Side-chain replacements in a nanobody directed at a bacterial HIT domain protein

The target is a bacterial protein containing a HIT (histidine triad) domain. The site is a surface formed by helices, neighboring loops and a short stretch of strand, and the binder is a nanobody (VHH) of 113 residues. Every structure and binding effect described here comes from computation, not from measurement.

Target sequence: MAELPLDPRLAADCHLLGRLATTRLLLRNDQRLPWFLLVPATAAVEVCDLEPAAQQALWAQVNEVALLVRTLFPVDKLNVAAIGNVVRQLHLHVVGRRHDDYAWPGVVWGLPGAEAYPAAALARIRAAVAAHLGDRFVVAGL

Starting nanobody sequence: QVQLQESGGGLVQPGGSLRLSCAASGTTIKNRIMGWYRQAPGKERELVASIGAYGLTNYAESVEGRFTISRDNVKNTLYLQMNSLKPEDTAMYYCRDSRSGSWGQGTQVTVSS

Predicted complex (target, then binder):
């Protein structure tokens, strides 16, 4: 079964955690914030170009990831967005924000910098994400 | 109502260790998002470490490898083990329950050089 490749910029900047159904779940490699991306398996570049059932399924997955973020990390506010000005491939951001985070109260899109996750920290996140999402989640590399 | 009480702060020389405690009442802390924050003079309060569901811990880069967050669900107490302390770790340390938004009163840590 052919699968659309991830845009090189997403592949370079993020860790692939696994999939919810056909939607890839990524973690931006920046430990300053819990910043997840959902990349549906589609050639469409806008949410409004998806069939209505696909839109509905995608938003259910966004909501699952939003709850995941609030369950695993301290969060004062969630930010959910589809931007795509640089990376055209359709992807949805789910970002856990805190009042003490580096950009509050501004938005994080367009700001420079990242602090990579140490390998041990990433491994703990992978395990927690898999445990939280359960059977619906297919872990990357399996 | 959630009440949090920190203890274990004090004066310590660089390279030393301290263990902070946060006793919680009014809720069980098991599986909740608990965190240690700190505020140095003239600075904003910042997250130092958190522990959440499934035992997921997160640390600020400045303390990774030196500090360890943990909890004892029997005693309903959150801990912060601070090793290899540096003068820049000097701050008031606060315990927080993210769900309720409750804060403790804080405990002072001073690392003098």
């Amino acid at each position: 079964m052919a699968e659309l490749p991830l845009d090189p910029r997403l592949a370079a900047d993020c860790h692939l955690l696994g999939r919810l159904a056909t939607t890839r779940l990524l973690l931006r490699n920046d430990q300053r914030l819990p910043w997840f991306l959902l990349v549906p398996a589609t050639a469409a570049v806008e949410v409004c170009d998806l069939e209505p059932a696909a839109q509905q399924a995608l938003w259910a997955q966004v909501n699952e990831v939003a709850l995941l973020v609030r369950t695993l990390f301290p969060v004062d506010k969630l930010n959910v967005a589809a931007i795509g000005n640089v990376v055209r491939q359709l992807h949805l951001h789910v970002v856990g924000r805190r009042h003490d985070d580096y950009a509050w109260p501004g938005v994080v899109w367009g700001l420079p910098g990242a602090e990579a996750y140490p390998a041990a920290a990433l491994a703990r996140i992978r395990a927690a994400v898999a445990a939280h999402l359960g059977d619906r989640f297919v872990v990357a590399g399996l | 109502q959630v009440q949090l009480q920190e203890s274990g702060g004090g004066l310590v020389q660089p390279g030393g260790s301290l263990r902070l405690s946060c006793a919680a009442s009014g809720t069980t802390i098991k599986n909740r998002i608990m965190g240690w924050y700190r505020q140095a003079p003239g600075k904003e309060r910042e997250l130092v470490a958190s522990i959440g569901a499934y035992g997921l811990t997160n640390y600020a880069e400045s303390v990774e490898g030196r500090f360890t967050i943990s909890r004892d669900n029997v005693k309903n107490t959150l801990y912060l083990q601070m090793n290899s302390l540096k003068p820049e770790d000097t701050a008031m340390y606060y315990c927080r329950d993210s769900r309720s938004g409750s804060w403790g009163q804080g405990t002072q840590v001073t690392v003098s050089s």

Numbering runs sequentially along each chain and follows no antibody scheme. On the target, the site takes in the stretch from Arg70 to Asp76, helical residues from Ala121 to His132, and loop residues including Arg98, Asp100 and Glu115. All replacements are in the nanobody. Each mutant is made from, and compared with, the parent sequence, meaning the best design up to that point.

Nanobody Tyr54, in CDR2, rests against the target's Leu72, Ala131 and His132. If Y54F is introduced, does predicted binding go down?

Result: Yes, it drops sharply, and the parent sequence stays. The mutant cannot be placed on the target with confidence. Phenylalanine lacks only the hydroxyl, which suggests that this group matters, although the starting contacts do not show why.

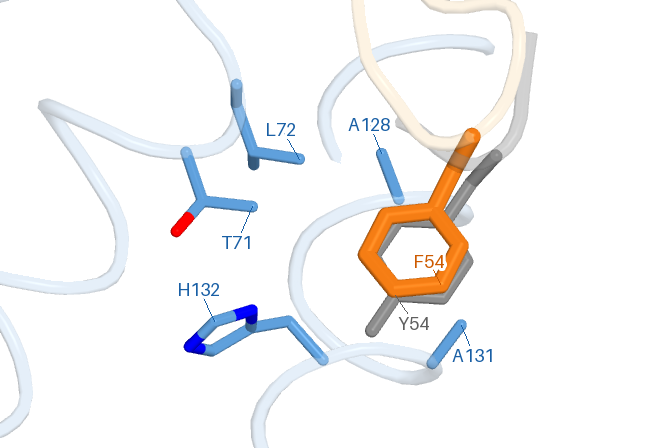
Y54F beside target Leu72, Ala131 and His132, with the old side chain gray, the new one orange and the target's residues blue. In every panel, a dashed line is a polar contact in that particular model; the text follows the consensus of the predictions, so the two can differ.

Nanobody Ile33, in CDR1, lies against the target's Thr71, Leu72, Phe73 and Pro74. Is the I33E mutant predicted to gain or lose affinity?

Result: It is predicted to lose affinity and is set aside. No reliable binding pose emerges. A likely reason is that a carboxylate pressed against this largely nonpolar patch gives up water without finding a compensating charge.

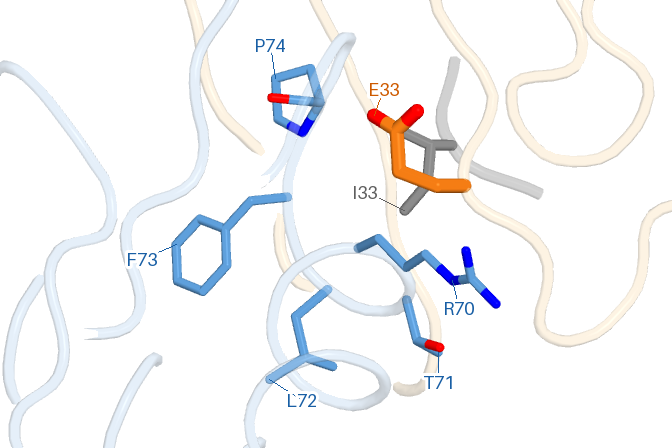
I33E near the target stretch from Arg70 to Pro74.

One mutant combines I33L, L56F, Y59R and R96L. Ile33 covers the patch just described, and Leu56 in CDR2 sits among target Leu72, Phe73, Arg124, Ile125 and Ala128. Tyr59, also in CDR2, grazes target Gln31 and Arg124, while Arg96 in CDR3 forms a salt bridge with target Asp76. Is this a stronger or a weaker predicted binder than the parent sequence?

Result: A much weaker one in the prediction, so none of the replacements is kept. Its position on the target is uncertain. Leucine cannot preserve the salt bridge, and phenylalanine may crowd position 56, but the blame cannot be assigned to any one change.

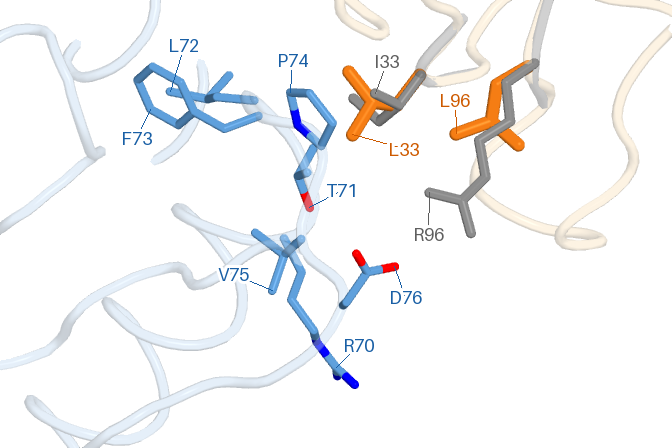
I33L and R96L, superimposed on the parent pose, with target Arg70 to Asp76.

Nanobody Ile33 still touches target Thr71 through Pro74. How does I33V, which shortens it by a methyl group, alter the modelled interaction?

Result: The modelled interaction is greatly enhanced, and this mutant becomes the parent sequence. Val33 keeps target Thr71, Phe73 and Pro74 but no longer reaches Leu72, and the nanobody's framework residue Leu47 now meets Pro74 as well. The smaller side chain probably lets the surfaces settle together while still covering the nonpolar patch.

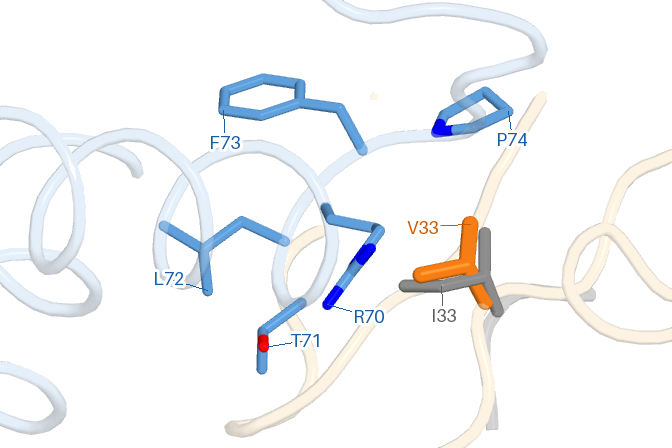
I33V alongside target Thr71, Leu72, Phe73 and Pro74.

Nanobody Ala53, in CDR2, leans on target Thr71 and shares a backbone-to-backbone hydrogen bond with it. Does A53G send predicted binding up, down or leave it flat?

Result: Up, and Gly53 joins Val33 in the parent sequence. The hydrogen bond survives, while the packing against Thr71 disappears. The backbone seems to do the useful work here, and glycine may give it more room or freedom to approach.

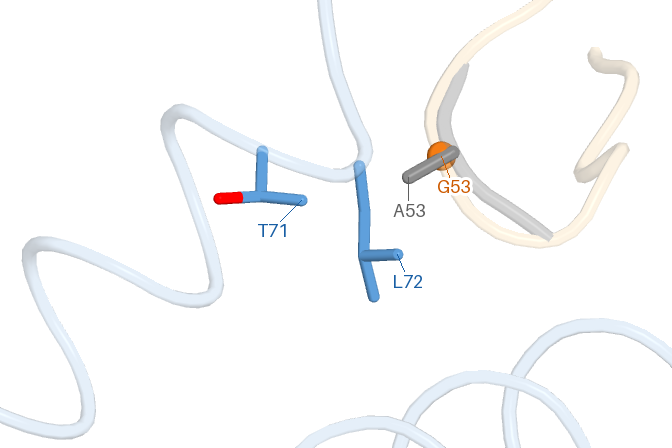
A53G next to target Thr71 and Leu72.

In this parent sequence, nanobody Tyr54 contacts target Leu72, Ala128, Ala131 and His132, and also hydrogen-bonds to His132. If Y54M is introduced, does predicted binding fall?

Result: Yes, it falls, and tyrosine stays. Met54 reaches the same target residues but makes no hydrogen bond. Nonpolar contact from a flexible chain apparently cannot stand in for a rigid ring with a polar tip.

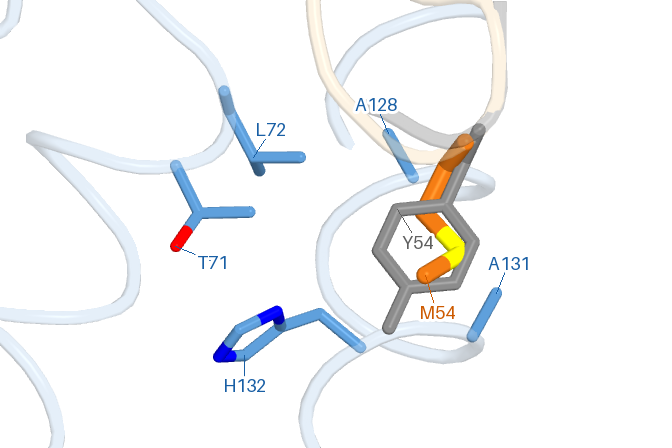
Y54M with target Leu72, Ala128, Ala131 and His132.

Another mutant carries T28G, N31G, T57D and N58L. Nanobody Thr28 and Asn31, in CDR1, have no lasting contact with the target. In CDR2, Thr57 has a backbone hydrogen bond to target Arg124, and Asn58 rests on target Phe73. Does the mutant gain or lose predicted affinity?

Result: It gains predicted affinity, and all four replacements enter the parent sequence. Asp57 keeps the backbone hydrogen bond, lies against Arg124 and forms a salt bridge with it. Leu58 touches target Ile125 as well as Phe73, while neither glycine engages the target steadily. The charge pairing and the wider nonpolar contact are both plausible causes, but no replacement is tested alone.

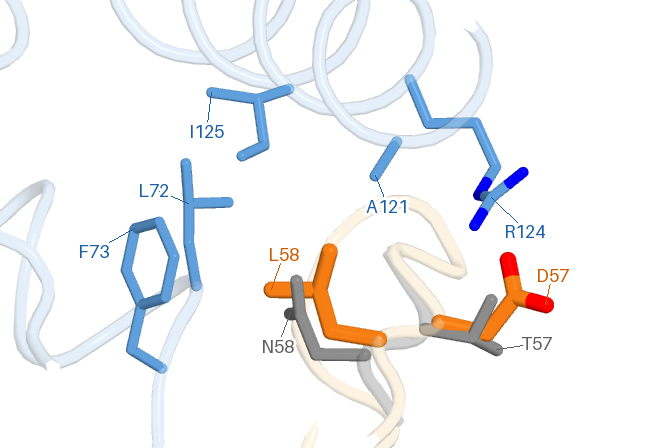
T57D and N58L near target Phe73, Arg124 and Ile125.

Nanobody Leu56 nestles among target Leu72, Phe73, Arg124, Ile125 and Ala128. Which better describes the L56R mutant, a stronger predicted binder or a weaker one?

Result: A far weaker predicted binder, so leucine is retained. The computation finds no convincing pose. Arginine would bring a long, charged side chain into mostly hydrophobic surroundings, and next to the positive Arg124, which probably explains the loss.

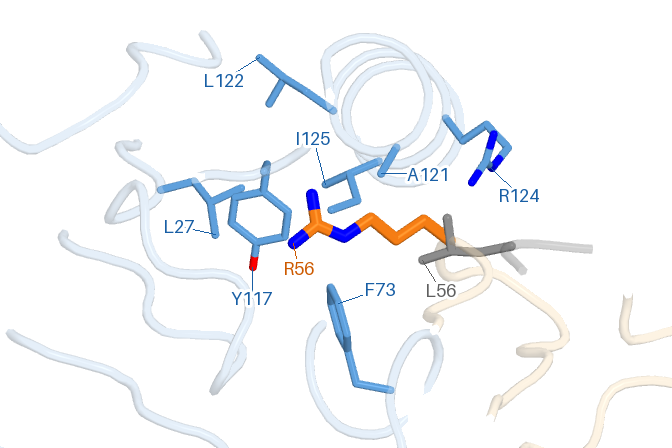
L56R, superimposed on the parent pose, with target Phe73, Arg124 and Ile125.

Now consider G52D, Y54S, D57S and S98G together. Nanobody Gly52, in CDR2, brushes target Thr71 and Leu72, and Ser98, in CDR3, brushes target Pro74 and Val75. Tyr54 supplies its ring contacts and the hydrogen bond to target His132, and Asp57 pairs with target Arg124. How do these replacements alter the modelled interaction?

Result: The modelled interaction is greatly diminished, and the parent sequence is unchanged. No dependable bound arrangement is found. The mutant gives up an aromatic ring and a salt-bridging carboxylate while adding a charge near Leu72. Any of these could contribute, and their effects cannot be separated.

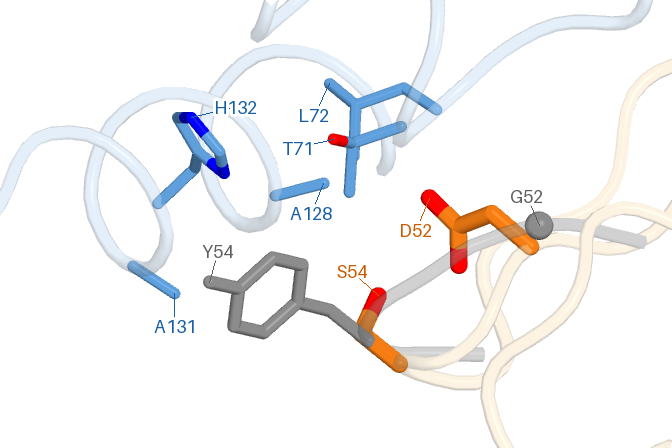
Y54S and G52D, superimposed on the parent pose, with target Thr71, Leu72, Ala131 and His132.

Nanobody Val33 covers target Thr71, Phe73 and Pro74. Up, down or flat: what does V33G do to predicted binding?

Result: Down, by a wide margin, so valine stays. Gly33 only skims Thr71. Elsewhere, nanobody Tyr54 loses its hydrogen bond to target His132, and nanobody Glu61 loses its packing against target Glu115. Since valine beats both isoleucine and glycine, the position seems to need a nonpolar side chain of a particular size, and emptying it may unsettle the wider interface.

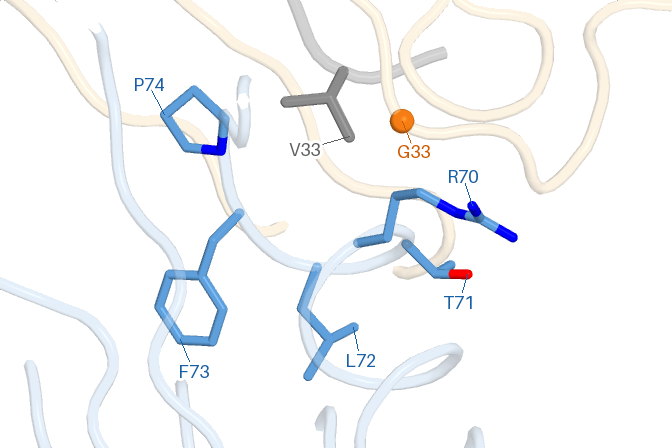
V33G facing target Thr71, Phe73 and Pro74.

Nanobody Leu58 touches target Phe73 and Ile125. If its isomer is introduced through L58I, does predicted binding go down?

Result: Yes, it drops, and leucine is kept. Ile58 meets the same target residues, but nanobody Val33 loses contact with target Thr71. Branching closer to the backbone may shift how the nanobody sits, even though the chemistry is nearly identical.

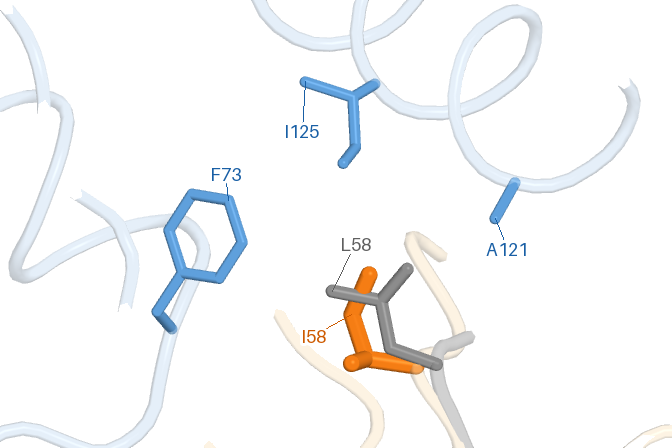
L58I with target Phe73, Ala121 and Ile125.

L58F puts an aromatic ring in place of the same leucine beside target Phe73 and Ile125. Is affinity predicted to be gained or lost?

Result: It is predicted to be lost, and the parent sequence stands. Phe58 keeps both partners, but nanobody Tyr37, Tyr54 and Glu61 lose their packing against target Asp100, Ala128 and Glu115, respectively. The bulkier ring may prop the surfaces apart. Together with the isoleucine mutant, this suggests that shape matters here as well as hydrophobicity.

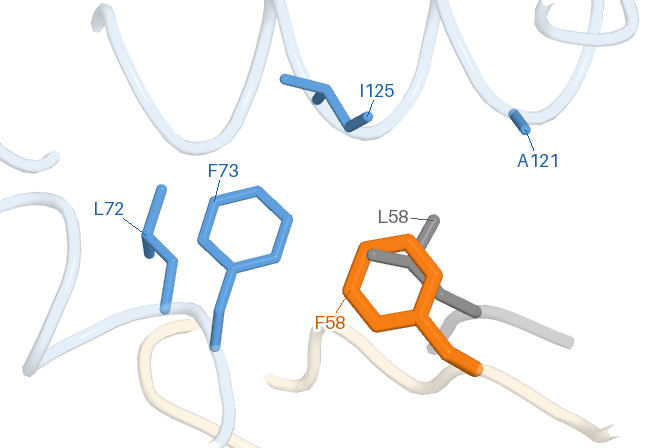
L58F with target Leu72, Phe73, Ala121 and Ile125.

Nanobody Tyr54 spans target Leu72, Ala128, Ala131 and His132, with its hydrogen bond to the histidine. Is the Y54A mutant a stronger or a weaker predicted binder?

Result: A weaker predicted binder, and it is not carried forward. Ala54 reaches only target Ala128, and nanobody Tyr37 loses contact with target Asp100. A methyl group appears too short to cover this part of the helix, and it offers His132 no polar partner.

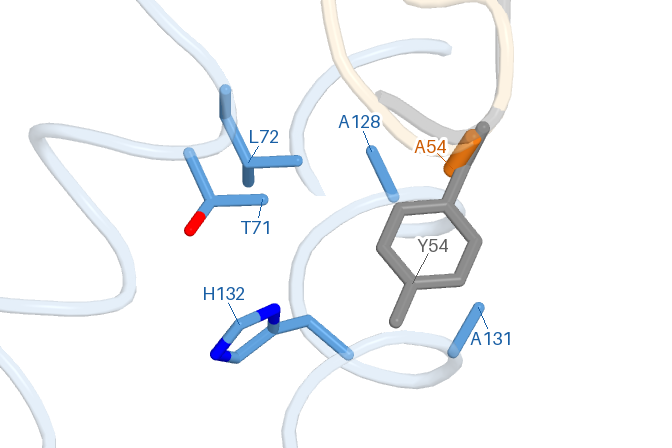
Y54A near target Leu72, Ala128, Ala131 and His132.

Y54F is now made in the current parent sequence, where nanobody Tyr54 has those same contacts and the hydrogen bond to target His132. How does it alter the modelled interaction in this setting?

Result: The modelled interaction is diminished, though less severely than in the starting design, and tyrosine remains. Phe54 still touches Ala131 and His132, but the hydrogen bond and the contacts with Leu72 and Ala128 are gone. The hydroxyl may help hold the ring in place. Methionine, alanine and phenylalanine all fall short, which points to a need for both ring and hydroxyl.

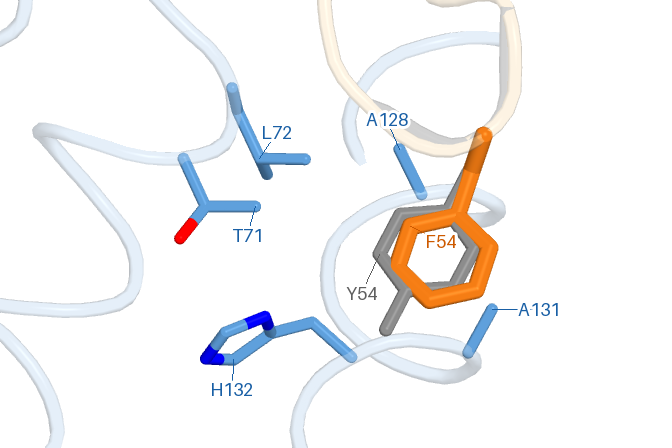
Y54F beside target Leu72, Ala128, Ala131 and His132.

Nanobody Gly53 meets target Thr71 through a hydrogen bond between their backbones. Does G53Y move predicted binding up, down or leave it flat?

Result: Down, steeply, so glycine stays. Tyr53 keeps the hydrogen bond and adds packing against Thr71, but neighboring Tyr54 loses contact with target Ala128. Glycine outperforms both alanine and tyrosine, so a side chain here probably strains or displaces the loop, despite the extra contact it makes.

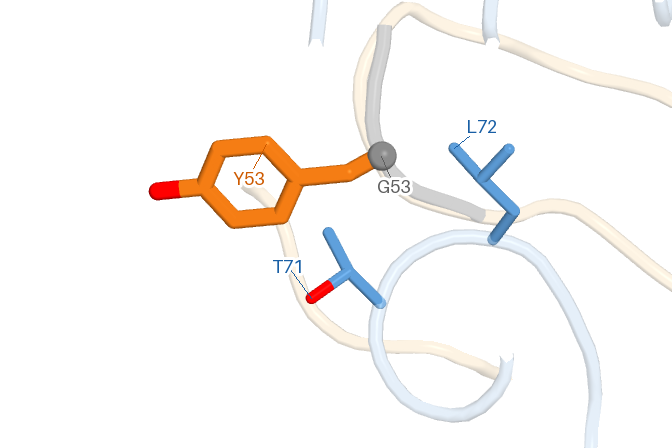
G53Y next to target Thr71 and Leu72.

The best design overall carries T28G, N31G, I33V, A53G, T57D and N58L. It is predicted to bind far better than the starting nanobody, and its interface is modelled with confidence.

Final nanobody sequence: QVQLQESGGGLVQPGGSLRLSCAASGTGIKGRVMGWYRQAPGKERELVASIGGYGLDLYAESVEGRFTISRDNVKNTLYLQMNSLKPEDTAMYYCRDSRSGSWGQGTQVTVSS

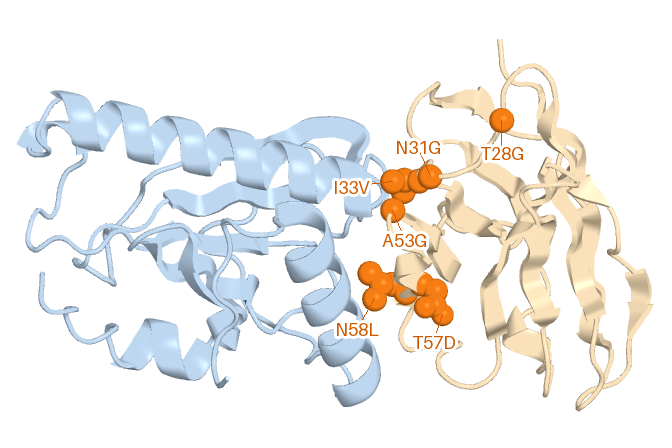
The whole final complex, with the target pale blue, the nanobody pale orange and the side chains that differ from the start as orange spheres.

The predictions favor a binder that fits closely over the target's Thr71 to Pro74 and the helix bearing Arg124 to His132, with CDR2 providing much of the contact. Nanobody position 33 does best with a compact, nonpolar valine, and position 53 with glycine, whose backbone bonds to target Thr71. Position 54 favors tyrosine, which both covers the helix and hydrogen-bonds to target His132. Leucines at 56 and 58 suit the hydrophobic surface around target Phe73 and Ile125.

Around this core, the favored design pairs nanobody Asp57 with target Arg124 and nanobody Arg96 with target Asp76, although neither salt bridge is tested in isolation. Its framework contributes too: Tyr37 and Leu47 meet target Asp100, and Leu47 also rests on target Pro74 and Arg98. Nanobody Glu61 remains close to the like-charged target Glu115, a possible weakness that no mutant examines.

The predictions argue against glutamate or glycine at 33, arginine at 56, added bulk at 53, loss of the ring or hydroxyl at 54, and isoleucine or phenylalanine at 58. At this site they favor side chains of the right size and shape over those that simply touch more of the target.